Designing a minibinder against a Bacillota metal uptake regulator

A tyrosine on the last strand of the target stands out at this site, with a helix, a loop and a strand of the starting binder all resting against it. The target is an Fe2+/Zn2+ uptake regulation protein from Bacillota, possibly a single domain of it. Every structure and binding effect described here is computed, and none has been measured.

Target sequence: MDREKERIIAKLKANGCRITKQRMELLDIILENRCSSCKEIFYRASRQDESIGIATVYRMVNALEEIGVVSRRIVYEPEETER

Starting binder, 72 residues: MSEREREILDEFRGLMAMGDVRAAREKLRRALRMDLSPELKEAMIREFREYERRIRANGASGSYTVLDFDPQ

A model of the two together, with the target as the first chain:
């Protein structure tokens, strides 16, 4: 098991997070691919485990941000006037 | 707030974080027709209005969250 993964799991547990099967799947996906967005995480996760919903992805991202593993930026999409 | 209501709220917030404005709006419309707490409905209305205001102020069709990894 990757030392980075083990350290993050320990931080999640220390922060009160239960380590569920779906959260383990999400952590593997996020770290292996260095996912850059919630959309990418959801896309990859749903192809692997169709039971993973958007709420589960959202909560996992929140948990990772809370322990300092990721930070968020907002990007605005231009209007689709150029289709 | 019940676990069911928490799940609804988390899904709604996740849709906005993904930039799926249409899905977020539909989620809100459905929630307003459900027998849910007034506090949840008010929070969802307020958050969606703020989300809409921000994207309109930026001339945007939506906004989404990008993640940066921060080593500790």
């Amino acid at each position: 098991m990757d030392r980075e993964k083990e350290r993050i799991i320990a931080k999640l547990k220390a922060n009160g997070c239960r380590i569920t099967k779906q959260r383990m799947e999400l952590l593997d996906i996020i770290l292996e691919n260095r996912c850059s967005s919630c959309k990418e995480i959801f896309y990859r996760a749903s192809r692997q485990d169709e039971s993973i919903g958007i709420a589960t992805v959202y909560r996992m991202v929140n948990a990772l941000e809370e322990i300092g593993v990721v930070s968020r930026r907002i990007v605005y999409e231009p209007e689709e006037t150029e289709r | 707030m019940s676990e069911r209501e928490r799940e609804i709220l988390d899904e709604f917030r996740g849709l906005m974080a993904m930039g799926d404005v249409r899905a977020a709006r539909e989620k809100l419309r459905r929630a307003l027709r459900m027998d849910l707490s007034p506090e949840l409905k008010e929070a969802m209305i307020r958050e969606f209005r703020e989300y809409e205001r921000r994207i309109r102020a930026n001339g945007a069709s939506g906004s989404y969250t990008v993640l940066d990894f921060d080593p500790q």

That tyrosine is target Y76. The binder's strand, residues 61 to 69, pairs with the target strand that carries it, while binder helix 1 lies across target I54, Y58 and R59. Mutations always refer to the binder, and each candidate is compared with the parent sequence, the best design so far.

1. L67->Y/D68->I/D70->N changes the end of the strand and the following loop. L67 touches target S36, S37, V61 and R72, D68 forms a salt bridge with target R73, and D70 hydrogen-bonds to target S71. Predicted affinity is higher, and this candidate becomes the parent sequence. Y67 lies against target C38, V61, V70 and R72, N70 adds a hydrogen bond to the backbone of target G68, and binder T65 now pairs with target C38. The ring may fill this partly nonpolar site well enough to offset the lost salt bridge, though no single mutation can be credited.

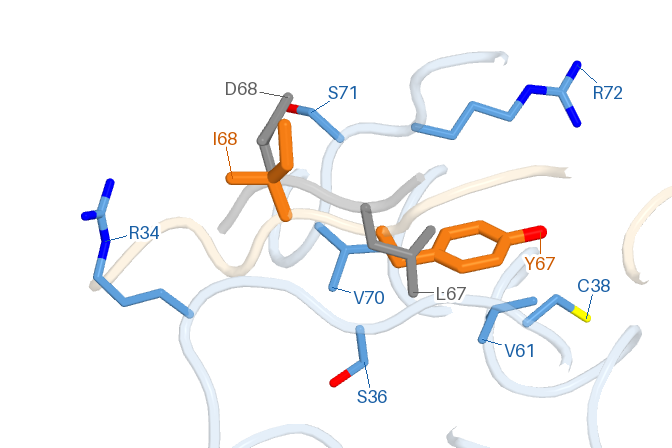
L67->Y/D68->I, with old side chains in gray, new ones in orange, and target residues including C38, V61 and R72 in blue. Throughout, dashed lines are the polar contacts of just the one model drawn; a bond that most other predictions lack is treated as absent in the text.

2. L15->A/R54->K/A60->M alters helix 1, helix 3 and the loop before the strand. L15 grazes target I54, R54 grazes target I74 and Y76, and A60 rests on that same tyrosine. Predicted affinity is far lower. M60 extends to target E77 and P78, but binder E11 loses target I54. Trimming L15 may loosen helix 1, although the contacts hardly explain so large a drop.

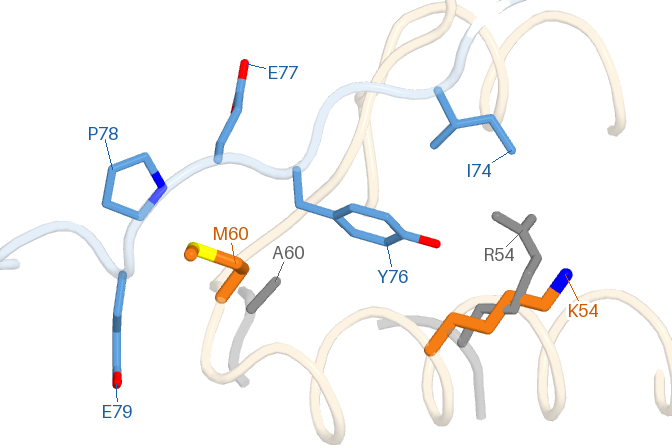
A60->M/R54->K beside target I74, Y76, E77 and P78.

3. Y64->Q/T65->S/F69->Y lies wholly in the strand. Y64 touches target S37, V75 and E77, T65 meets target R72, and F69 sits among target E4, I8, L31, R34 and V69. The candidate has higher predicted affinity and takes over as the parent sequence. Q64 hydrogen-bonds to target S37 and E77, Y69 hydrogen-bonds to target E4, and S65 keeps the threonine's contacts. The likely gain is that polar target groups find partners while the backbone pairing stays intact.

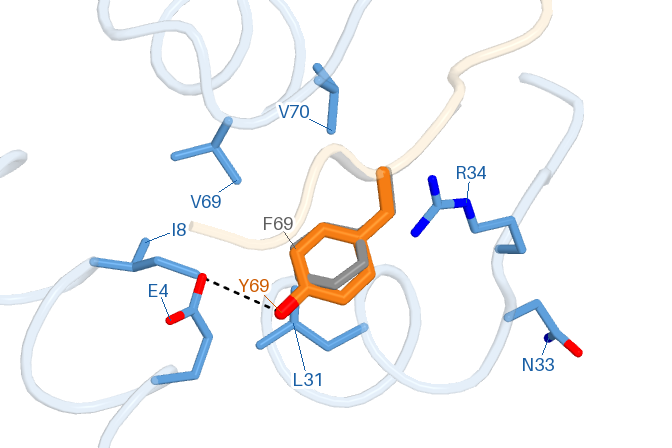
F69->Y among target E4, I8, L31, R34 and V69.

4. In M18->I/Q64->W/Y69->M, the old methionine of helix 1 nestles among target C38, K39, F42 and I54, while Q64 and Y69 make the hydrogen bonds just described. The result is much lower predicted affinity. I18 misses target F42, W64 shifts to target C38, R72 and I74, and M69 leaves target E4 and R34. Binder S63 now pairs with target V75 in place of residue 64, so the strand has slipped in register, a plausible source of the loss.

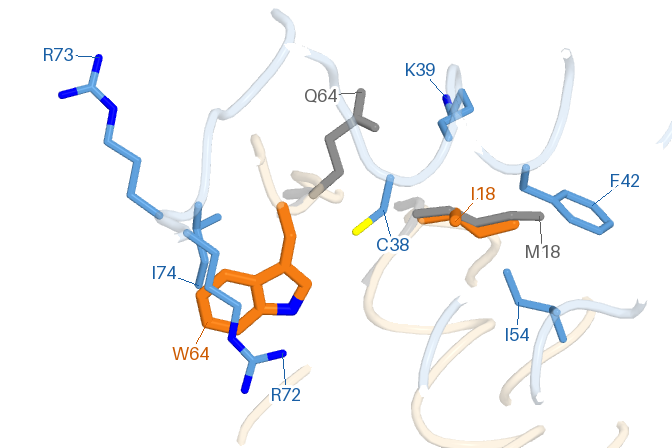
Q64->W/M18->I near target C38, F42, I54, R72 and I74.

5. I55->F/Y67->A/Y69->M replaces a helix 3 contact with target Y76 and both strand tyrosines, which lie against target V61 and L31 respectively. Predicted affinity falls far below that of the parent sequence. F55 finds no stable partner, A67 only skims target S71 and R73, and M69 moves to target S71. The two rings probably help seat the strand.

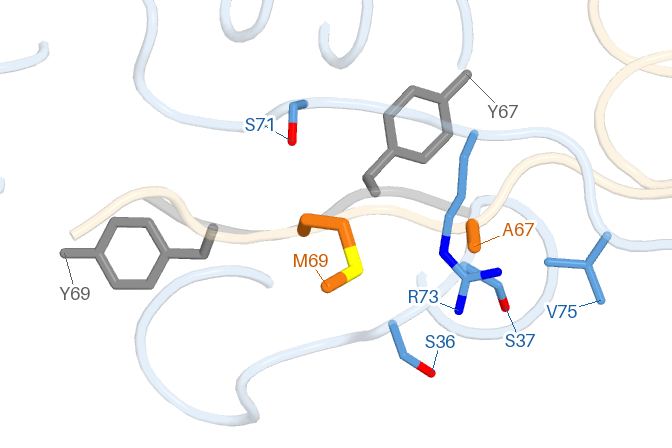
Y69->M/Y67->A near target S36, S71 and R73, with the two binders superimposed.

6. R54->K/S63->P/Q64->K involves target Y76, which R54 brushes and S63 touches, and target S37 and E77, which Q64 links. Predicted affinity is lower. K64 forms a salt bridge with target E77 but gives up target S37, and binder G62 loses its backbone pairing. P63 still touches the tyrosine, yet proline's constrained backbone may distort the strand.

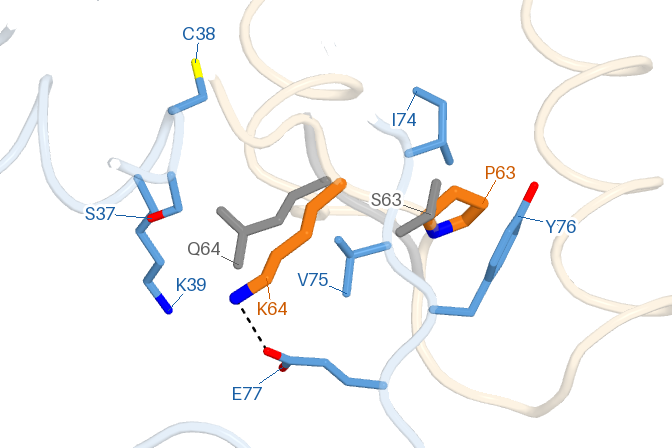
Q64->K/S63->P beside target S37, V75, Y76 and E77.

7. A17->K/R54->K/Q64->K combines those two lysines with a third in helix 1, where A17 sits against target C38 and Y58. This time predicted affinity is far lower. The complex has no reliable modelled arrangement, so new contacts cannot be assigned. A long, charged side chain may be hard to fit where the helix approaches the target so closely.

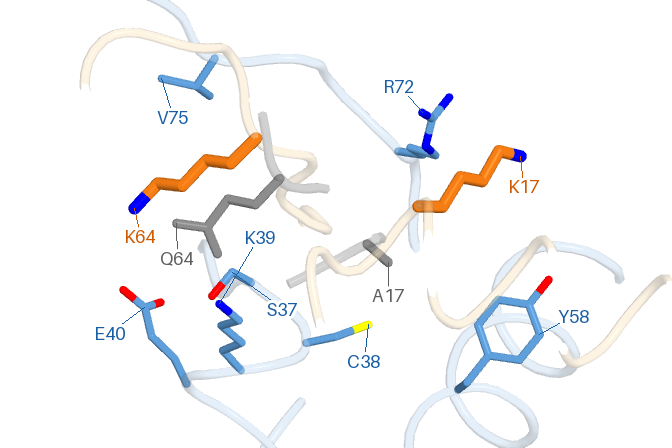
Q64->K/A17->K with target S37, C38, K39 and Y58.

8. E7->G/R13->E/R54->F acts on E7's salt bridge with target R59, R13's contact with target Y58, and R54's light touch on target Y76. The candidate comes out much lower in predicted affinity. Its placement on the target is uncertain. Glycine cannot form the salt bridge and tends to destabilize helices, and the charge reversal at 13 may add to the cost.

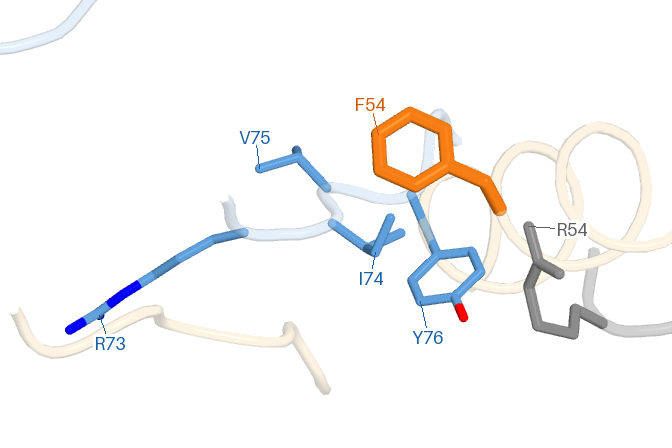
R54->F near target I74 and Y76, overlaid on the pose of the parent sequence.

9. In D10->W/N58->M/S63->N, the old aspartate touches target A55 and forms helix 1's other salt bridge with target R59, while N58 and S63 contact target Y76. Predicted affinity drops steeply. W10 spreads over target A55, Y58, R59 and N62, and N63 adds target I74, but binder Q64 loses both side-chain hydrogen bonds. The extra surface apparently cannot repay those bonds and the missing charge pair.

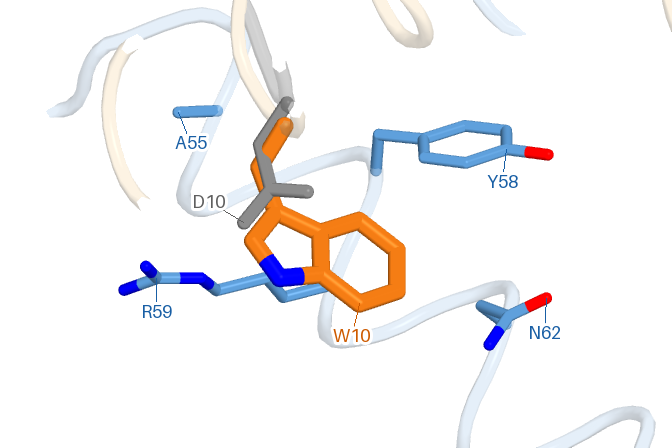
D10->W against target A55, Y58, R59 and N62.

10. N58->L/S63->K/P71->G changes the same two neighbors of target Y76, plus a tail proline that grazes target E4 and R34. Lower predicted affinity follows. L58 and K63 both keep the tyrosine, and K63 also reaches target I74, but binder Q72 loses its backbone hydrogen bond to target E4. Glycine may leave the tail too mobile.

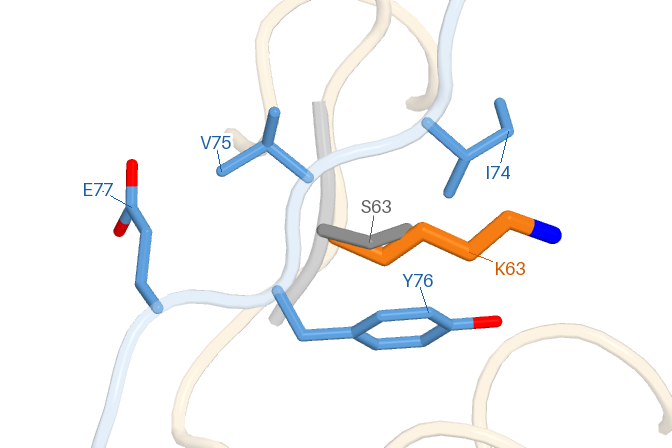
S63->K beside target I74, V75, Y76 and E77.

11. A60->N/G62->K/S65->L enlarges three small residues. A60 rests on target Y76, G62 pairs with the backbone of target E77, and S65 contacts target C38 and R72. Predicted affinity is much lower. L65 gains target I74, but N60 has no lasting contact, binder S61 loses its hydrogen bonds to target E77 and P78, and Q64 loses target S37. Larger side chains seem to unsettle the start of the strand.

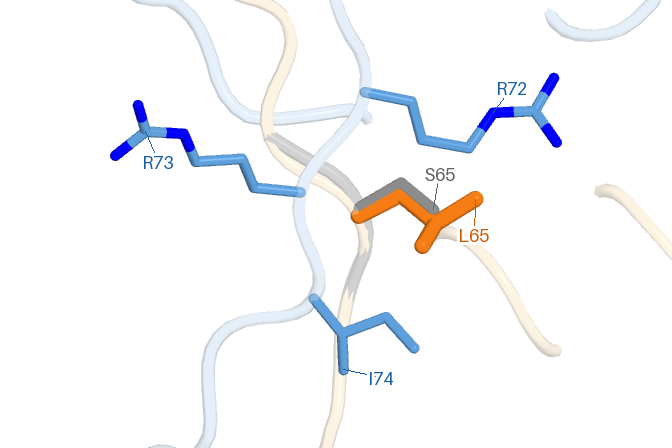
S65->L next to target R72, R73 and I74.

12. E7->P/E11->L/L15->A stays within helix 1, where E7 pairs with target R59 and both E11 and L15 touch target I54. There is a large fall in predicted affinity. P7 makes no consistent contact, L11 moves to target A55, and A15 scarcely reaches target I54. The helix probably suffers from losing both a salt bridge and nonpolar packing, and proline may also bend it.

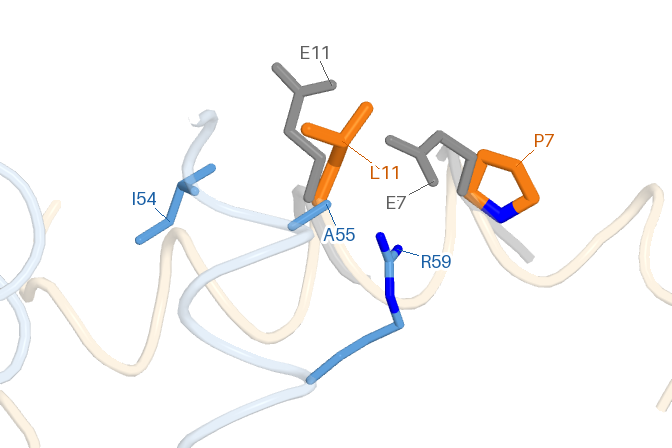
E11->L/E7->P near target I54, A55 and R59.

13. R54->L/A60->L/Q64->V puts branched nonpolar side chains at two positions near target Y76 and at the link between target S37 and E77. Predicted affinity ends up far lower. L60 adds target E77 and P78, while V64 retains only its backbone pairing with target V75. Valine generally suits strands, but its side chain cannot hydrogen-bond, which likely matters here.

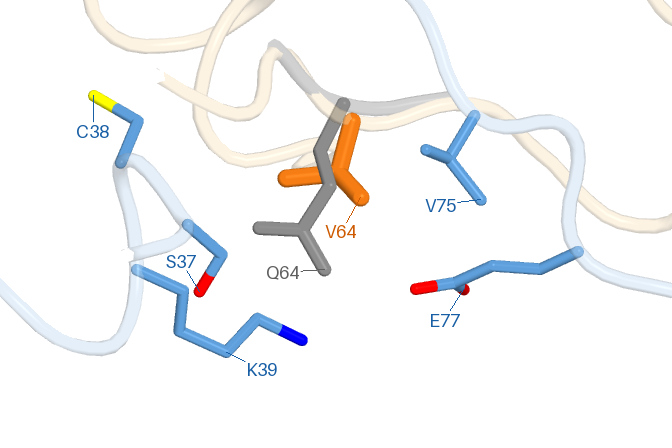
Q64->V with target S37, V75 and E77.

14. In R13->Q/R54->Q/N70->Y, R13 lies on target Y58, R54 skims target Y76, and N70 hydrogen-bonds to target V69 and S71. This candidate's predicted affinity is much lower. No dependable pose emerges, so contacts cannot explain the result. One possibility is that tyrosine is too bulky for the place where the binder's strand ends.

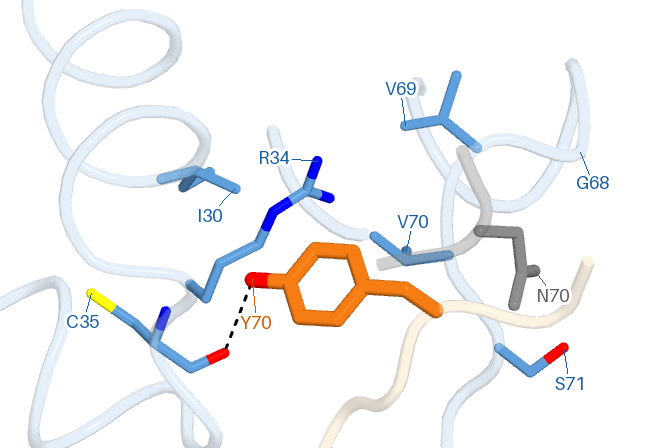
N70->Y near target R34, G68, V69 and S71.

15. D10->V/A17->L/S63->H replaces an acidic partner of target R59, the alanine against target C38 and Y58, and the serine on target Y76. Predicted affinity is sharply lower. All three new residues stay in contact, but V10 forms no salt bridge, binder L15 leaves target I54, and Q64 loses target S37. As with tryptophan at 10, nonpolar contact appears to be a poor substitute for the charge.

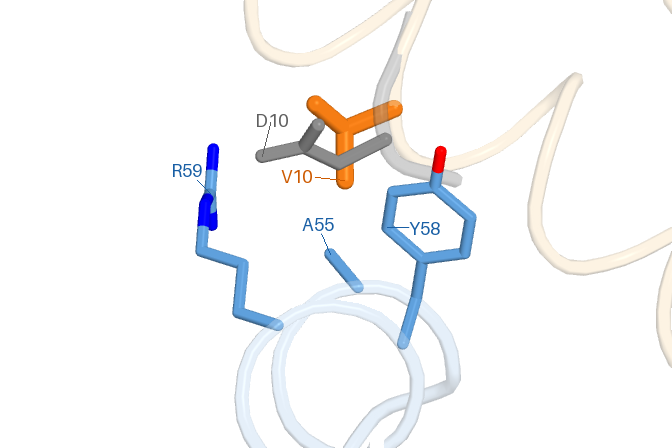
D10->V against target A55, Y58 and R59.

16. A17->Y/G59->Y/S61->Y introduces three rings. A17 touches target C38 and Y58, G59 in the loop grazes target E79, and S61 hydrogen-bonds to target E77 and P78. The prediction is for far lower affinity. Y17 reaches target R72, but Y59 and Y61 make little contact, Q64 loses its side-chain hydrogen bonds, and S65 unpairs from target C38. The added bulk may pry the strand away.

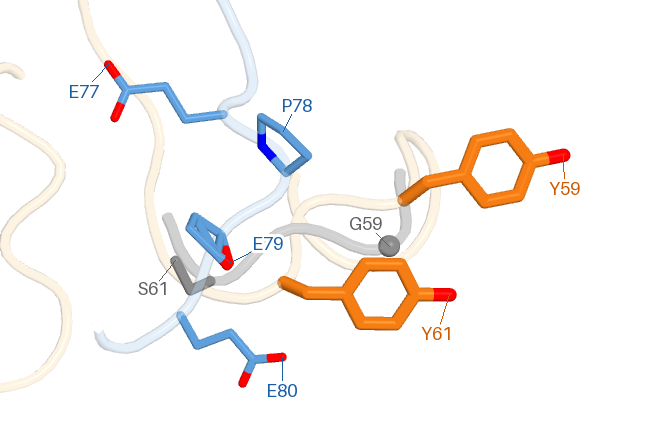
S61->Y/G59->Y beside target E77, P78, E79 and E80.

17. E11->F/L15->F/A60->F places phenylalanine at two contacts with target I54 and one with target Y76. Predicted affinity is far lower than for the parent sequence. The binder cannot be placed with confidence, so crowding by the rings is only a possible explanation.

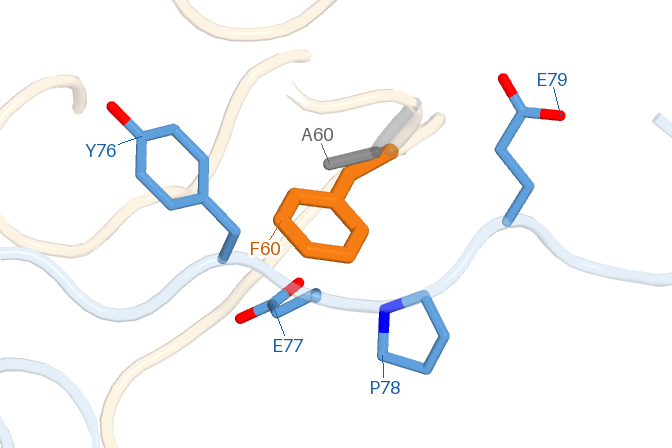
A60->F near target Y76, E77 and P78, overlaid on the pose of the parent sequence.

The best design is candidate 3, which carries Y64->Q/T65->S/L67->Y/D68->I/F69->Y/D70->N. Its predicted affinity is far higher than that of the starting binder, and its interface is modelled with confidence.

Final binder: MSEREREILDEFRGLMAMGDVRAAREKLRRALRMDLSPELKEAMIREFREYERRIRANGASGSQSVYIYNPQ

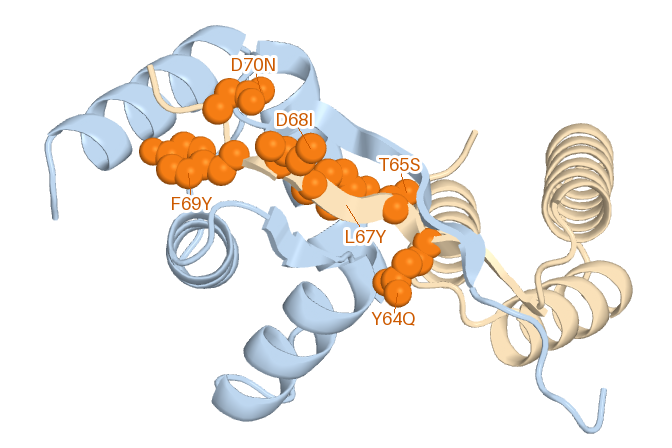
The final complex, with the target in pale blue, the binder in pale orange, and side chains that differ from the start as orange spheres.

Because mutations come in threes, the preference at any one position is an inference. The predictions favor a binder strand paired in register along target S71 to E77 and also bonded to target R34, S36 and C38. On that strand they favor glutamine at 64 to link target S37 and E77, tyrosine at 67 against target V61 and V70, and tyrosine at 69 to reach target E4. Isoleucine at 68 and asparagine at 70 accompany these, and the salt bridge to target R73 appears dispensable.

In binder helix 1, the predictions favor acidic residues at 7 and 10 facing target R59, a small residue at 17, and L15 and M18 against target I54. Around target Y76 and E77, they favor keeping binder residues 60 to 63 small. They disfavor proline in the contacting helix or strand, bulk at close approaches, and trading the polar interactions at binder positions 7, 10, 64 and 69 for nonpolar surface.